Mutating a minibinder against a DUF6984 family protein

The target was a DUF6984 family protein from Xanthomonas campestris.

Target sequence: MNMRALYEFEKNLIDRVAESISGEAGVQLRLDARAASAVDCYSDYSKVSFIIDGYERPLYRGQRQFPAEIRAFDSDEEELTLNLYGDSNGRLFELEVIRWGGGQVISPRWDSLSIF

Starting minibinder sequence: SRLQRILRALFQAIRMIIRQTGHPNAEEALEMLKRAQDKAKQLEDEGASDEEIIRIVFEAFQEIMEALQQN

Structure prediction before any mutation:
Amino acid sequence: MNMRALYEFEKNLIDRVAESISGEAGVQLRLDARAASAVDCYSDYSKVSFIIDGYERPLYRGQRQFPAEIRAFDSDEEELTLNLYGDSNGRLFELEVIRWGGGQVISPRWDSLSIF
Amino acid sequence: SRLQRILRALFQAIRMIIRQTGHPNAEEALEMLKRAQDKAKQLEDEGASDEEIIRIVFEAFQEIMEALQQN
Repeated sequence: MNMRALYEFEKNLIDRVAESISGEAGVQLRLDARAASAVDCYSDYSKVSFIIDGYERPLYRGQRQFPAEIRAFDSDEEELTLNLYGDSNGRLFELEVIRWGGGQVISPRWDSLSIF
Repeated sequence: SRLQRILRALFQAIRMIIRQTGHPNAEEALEMLKRAQDKAKQLEDEGASDEEIIRIVFEAFQEIMEALQQN
């Protein structure tokens, strides 16, 4: 398992999602992002798992998408949807990238990122 | 296209169900969903009718539901 620091676009994405969440849940998501390391699950950028320093993650009981619609475009202009997930405690868990044009994610244009 | 938007919403809804259930077959179901998504796109690019695309997607969803009913 090869852990890495979050990329700046990952921090920005999570911060923007947290901004749309009222109350303590949004605060927690921002704190999680600052304490997190990332694991790239596949050779393409289709799934990233997060590990939060000092947080003992419970036994897996599913995951829930944070309430944000996230869109980007791949290097070939194919549309991407990003899903940011929390675990059963609402703690930062996973980023999923869906390429609607099919196949593997190539190289997303992060300056095309839109959050709704 | 309108069909494309509807299918994307449906794929996202099914993905959410799979993810929230924590079913032991969840990874298998997600792989089936990915294959259905890729097949639907392939058929669209080949000029298949909306009816043909919907039929293939519906068949895939039936298989996913069956996988989620097994233990």

All structures and binding effects described here were predicted by computation, and none was measured.

The first variant changed R to M at position 15, in helix 1 of the starting binder, the initial template. R15 formed a salt bridge with target E96 and lay against target I98. The change was predicted to hurt binding badly, and the template stayed. The variant could not be placed on the target with confidence, so the missing positive charge was only a plausible explanation.

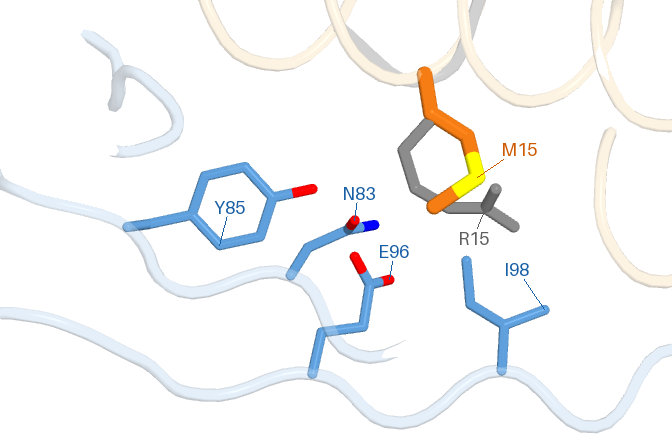
R to M at position 15, with the old side chain in gray, the new one in orange and target N83, Y85, E96 and I98 in blue. Here and below, any dashes link polar atoms that lie close in one sampled model; only those that persist from model to model count as bonds in the text.

Next came R to Q at position 8 in helix 1, where arginine made a salt bridge with target E79 and rested on target W100. The modelled interaction was essentially unaffected, and R8 was retained. Q8 hydrogen-bonded to E79 and still lay against W100, suggesting that a neutral polar side chain could do much the same job.

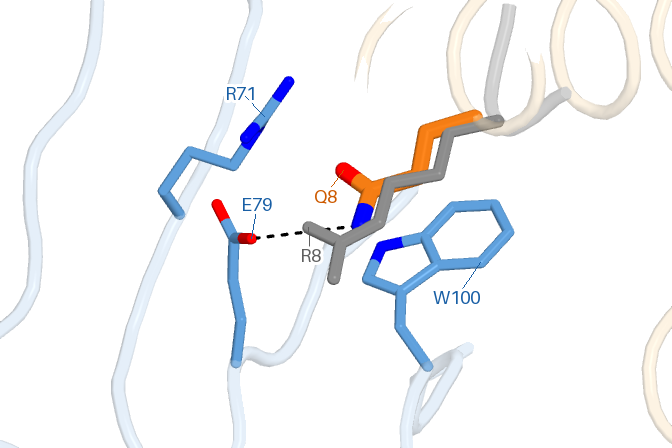
R to Q at position 8, with target R71, E79 and W100.

The mutation R to Y at position 15 replaced the partner of target E96 and I98 with an aromatic residue. Following this change, predicted binding was greatly reduced, and the template stood. No reliable pose emerged to explain it, although tyrosine, like methionine, had no charge to offer E96.

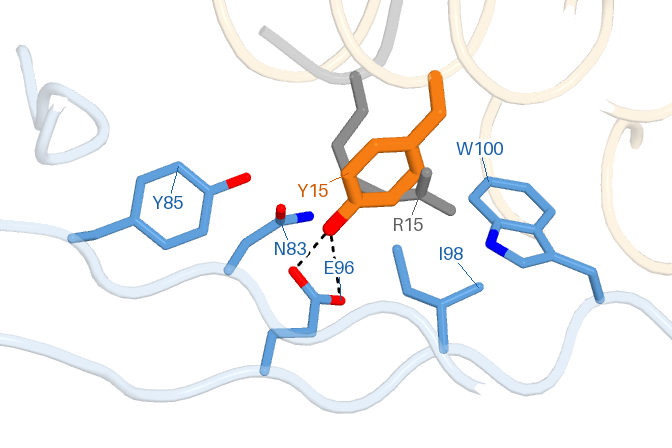
R to Y at position 15, with target N83, Y85, E96, I98 and W100.

In the loop after helix 1, G to A at position 22 added a methyl group to a residue that only grazed target Y60 and G62. Compared with the template, this variant ranked higher for predicted binding and took its place. A22 nestled against target Y60 and R61, probably filling space that glycine had left empty.

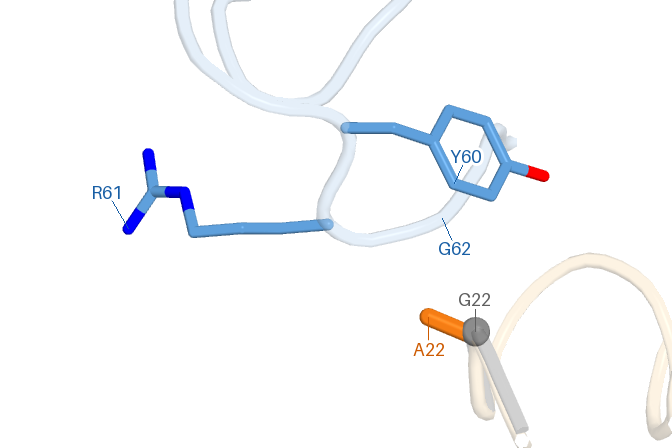
G to A at position 22, with target Y60, R61 and G62.

The mutation Q to N at position 12 shortened a helix 1 side chain that hydrogen-bonded to target N83 and leaned on target W100. Predicted affinity declined from that of the template, so Q12 stayed. N12 kept the hydrogen bond but lost the contact with W100, perhaps being too short to serve both partners. Elsewhere, binder R15 gained packing against target E96, while binder K41 lost its contact with target G101.

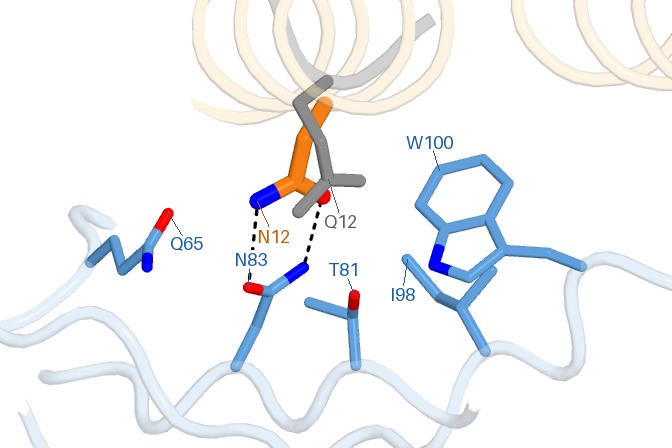
Q to N at position 12, with target Q65, T81, N83, I98 and W100.

In helix 2, K to F at position 41 replaced a lysine that lay against target G101. The change hurt computed binding severely and was dropped. F41 only brushed target Y42, and the binder shifted, losing the packing of its R19 against target Q63, that of its A22 against target Y60, and the hydrogen bond from its Q37 to the backbone of target R99. The rigid ring may have been incompatible with the original seating.

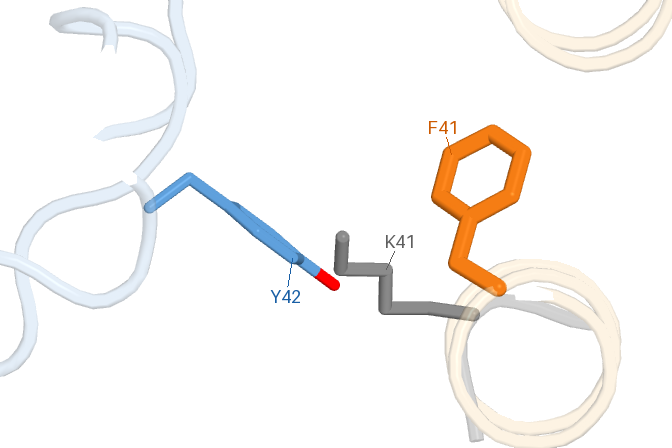
K to F at position 41, with target Y42 and the old binder laid onto the new pose.

The next variant carried R to S at position 19 in helix 1. R19 made salt bridges with target E94 and E96, lay against target Q63 and Y85, and formed backbone hydrogen bonds with target Y60 and Q63, though it sat near the like charge of target K47. The predicted interaction suffered greatly, and the template was kept. In a shifted pose, S19 hydrogen-bonded to the backbone of target Q63 and Q65 and touched target R64. Binder E27 gained a salt bridge with K47 and a backbone hydrogen bond with Y60 but approached the negative E94, while binder A22 lost its packing. Serine was probably too small to hold this part of the interface in place.

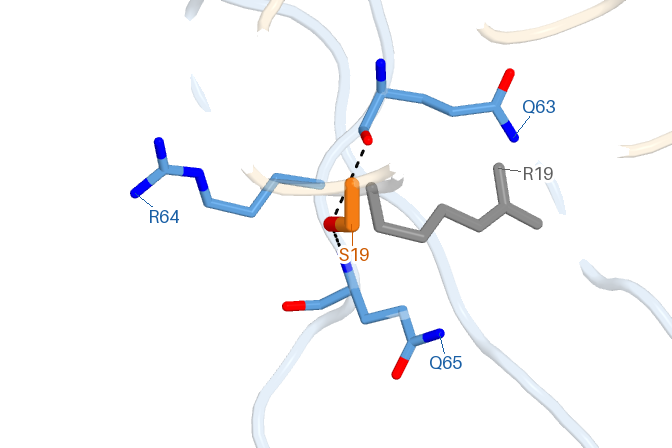
R to S at position 19, with target Q63, R64 and Q65 and the old binder laid onto the new pose.

With Q to T at position 12, a branched residue replaced the glutamine that reached target N83 and W100. Following the mutation, modelled binding was sharply reduced, and Q12 remained. T12 made no bond to N83 and scarcely reached W100. New packing of binder R15 against target E96 and a hydrogen bond from binder D38 to the backbone of target G103 did not compensate. Reach seemed to matter, since asparagine had kept the bond to N83 and cost less.

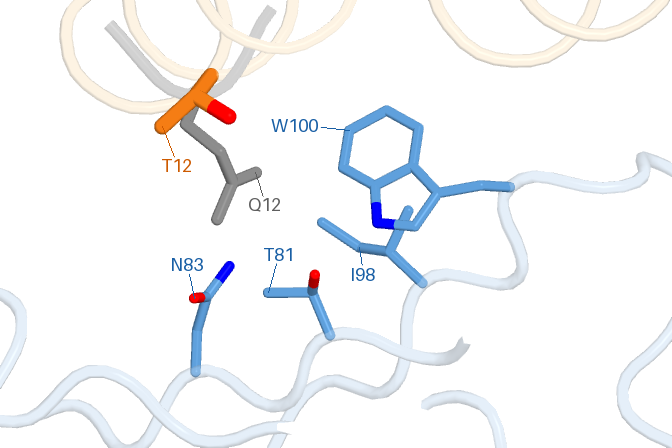
Q to T at position 12, with target T81, N83, I98 and W100.

The mutation A to E at position 26 altered a helix 2 residue with no lasting target contact. Set against the template, the variant ranked higher for predicted binding and became the new template, carrying both A22 and E26. E26 hydrogen-bonded to target Y60 and lay against it, so the longer polar side chain apparently extended the interface to a partner beyond alanine's reach.

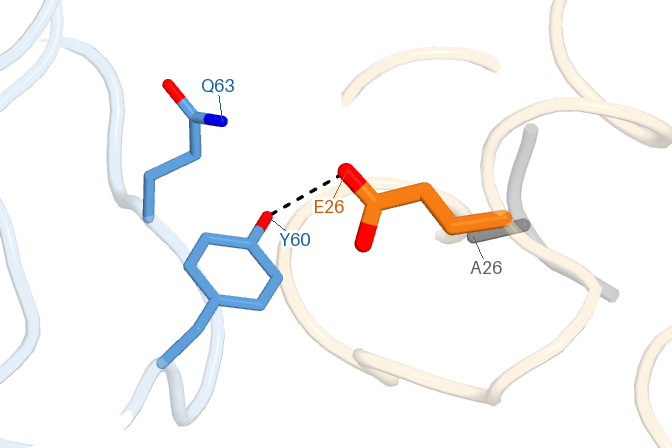
A to E at position 26, with target Y60 and Q63.

Further along helix 2 came K to Q at position 34, where the lysine in this template only skimmed target G102 and G103. Expected affinity showed no real departure from the template, which was retained. Q34 had no persistent target contact, and there had probably been little to lose.

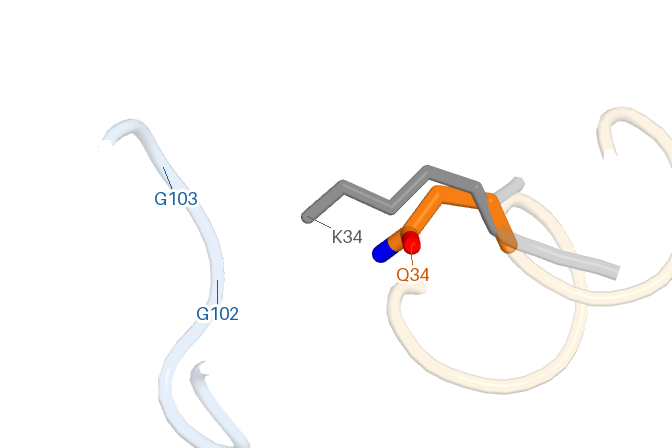
K to Q at position 34, with target G102 and G103.

The mutation D to L at position 38, also in helix 2, replaced an acid that lightly touched target G102. The change was about neutral for predicted binding and was not carried forward. L38 touched G102 just as lightly, apparently finding no hydrophobic surface to cover. Binder K41 lost its packing against target G101 at no evident cost.

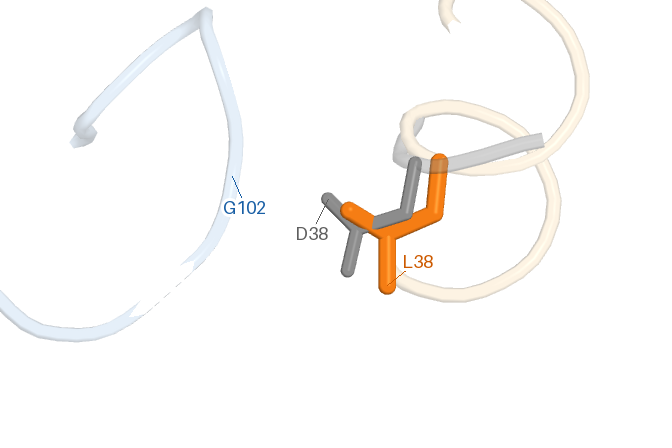
D to L at position 38, with target G102.

With R to H at position 19, a compact ring replaced the arginine that paired with target E94 and E96, rested on target Q63 and Y85, and lay near target K47. The modelled interaction benefited, and H19 joined A22 and E26 in the template. Histidine gave up the salt bridges but kept the packing and the backbone bond to Q63, adding hydrogen bonds to Q63 and E96 and close contact with E96. Binder D38 also settled against target G102 and bonded to the backbone of target G103. Unlike serine, the mostly neutral histidine probably filled the site while relieving repulsion from K47.

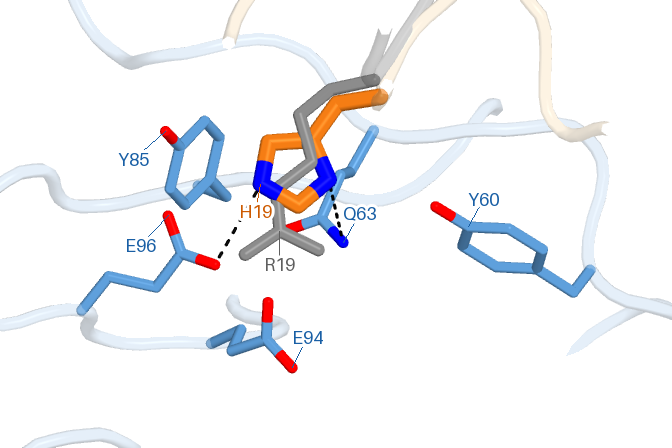
R to H at position 19, with target Y60, Q63, Y85, E94 and E96.

The mutation A to Q at position 22 enlarged the loop residue that sat against target Y60 and R61. Afterwards, predicted binding was much reduced, and A22 was kept. Q22 still touched R61 and hydrogen-bonded to its backbone but no longer rested on Y60, and binder Q20 lost its hydrogen bond and packing with target R64. The site seemed to suit a methyl group, with glycine too small and glutamine too large.

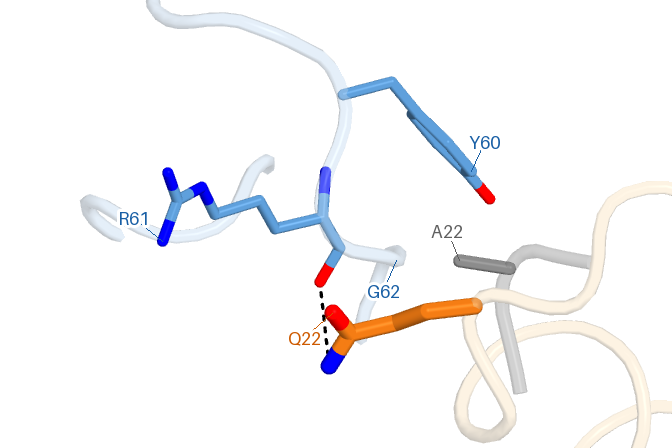
A to Q at position 22, with target Y60, R61 and G62.

Another variant introduced K to F at position 34, where the lysine now hydrogen-bonded to the backbone of target G103. It ranked below the template for computed binding and was set aside. F34 merely grazed G103, and binder D38 lost its contacts with target G102 and G103. Glutamine had been tolerated when this loop was loosely engaged, so the cost here may have come from a bulky ring disturbing a closer fit.

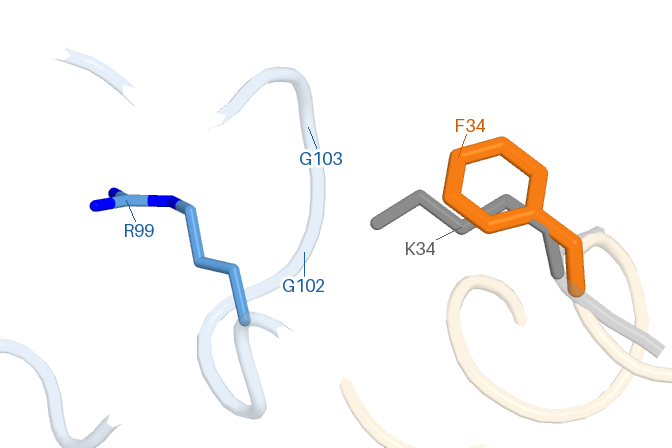
K to F at position 34, with target R99, G102 and G103.

The mutation R to W at position 15 replaced an arginine that lay against target E96 and I98 and formed a salt bridge with E96. Predicted affinity fell steeply from that of the template, which stayed. W15 touched both residues and hydrogen-bonded to E96, but the salt bridge was gone. Binder Q12 and Q20 lost their hydrogen bonds to target N83 and R64, respectively, and binder H19 lost its packing against E96. Bulk probably compounded the loss of charge.

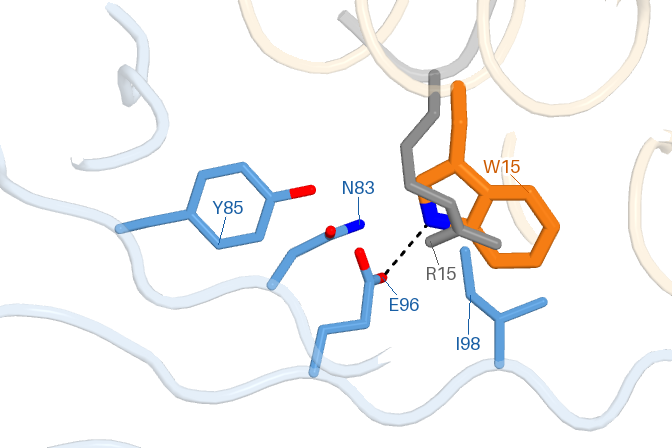
R to W at position 15, with target N83, Y85, E96 and I98.

With R to H at position 15, a smaller ring took the arginine's place beside target E96 and I98. The change was predicted to hurt binding, and R15 was retained. H15 rested on I98 but did not engage E96, and binder H19 again lost its packing there. Every replacement at position 15 was consistent with a need for a long, positive side chain.

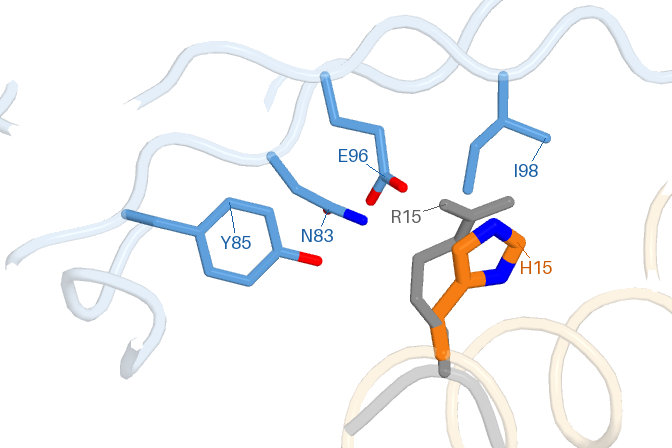
R to H at position 15, with target N83, Y85, E96 and I98.

The best design combined G to A at position 22, A to E at position 26 and R to H at position 19. It ranked far above the start for predicted binding, and its interface was modelled with confidence.

Final sequence: SRLQRILRALFQAIRMIIHQTAHPNEEEALEMLKRAQDKAKQLEDEGASDEEIIRIVFEAFQEIMEALQQN

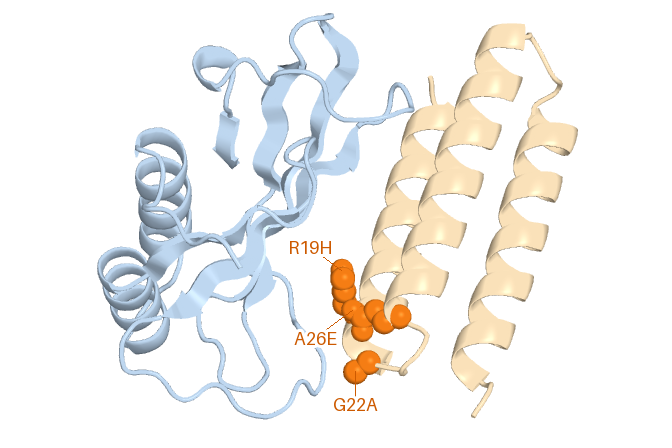
The final complex, with the target in pale blue, the binder in pale orange and the side chains that differ from the start as orange spheres.

Overall, the predictions favored an interface carried by binder helix 1: a long, positive R15 for target E96 and I98, Q12 spanning target N83 and W100, and a hydrogen-bonding H19 ring among target Q63, Y85 and E96. Binder position 8 accepted arginine or glutamine. Around target Y60, they favored a small A22 and a longer, polar E26 on the binder. Binder F11 and Q37 also lay against target W100, and binder Q20 against target R64, but these were never varied.

The predictions disfavored uncharged residues at binder position 15, shorter ones at 12, serine at 19 and glutamine at 22. Beside the target's glycine-rich loop, G101 to G103, they supported keeping the binder's polar K34, D38 and K41, since leucine at 38 added nothing and phenylalanine at 34 or 41 weakened predicted binding.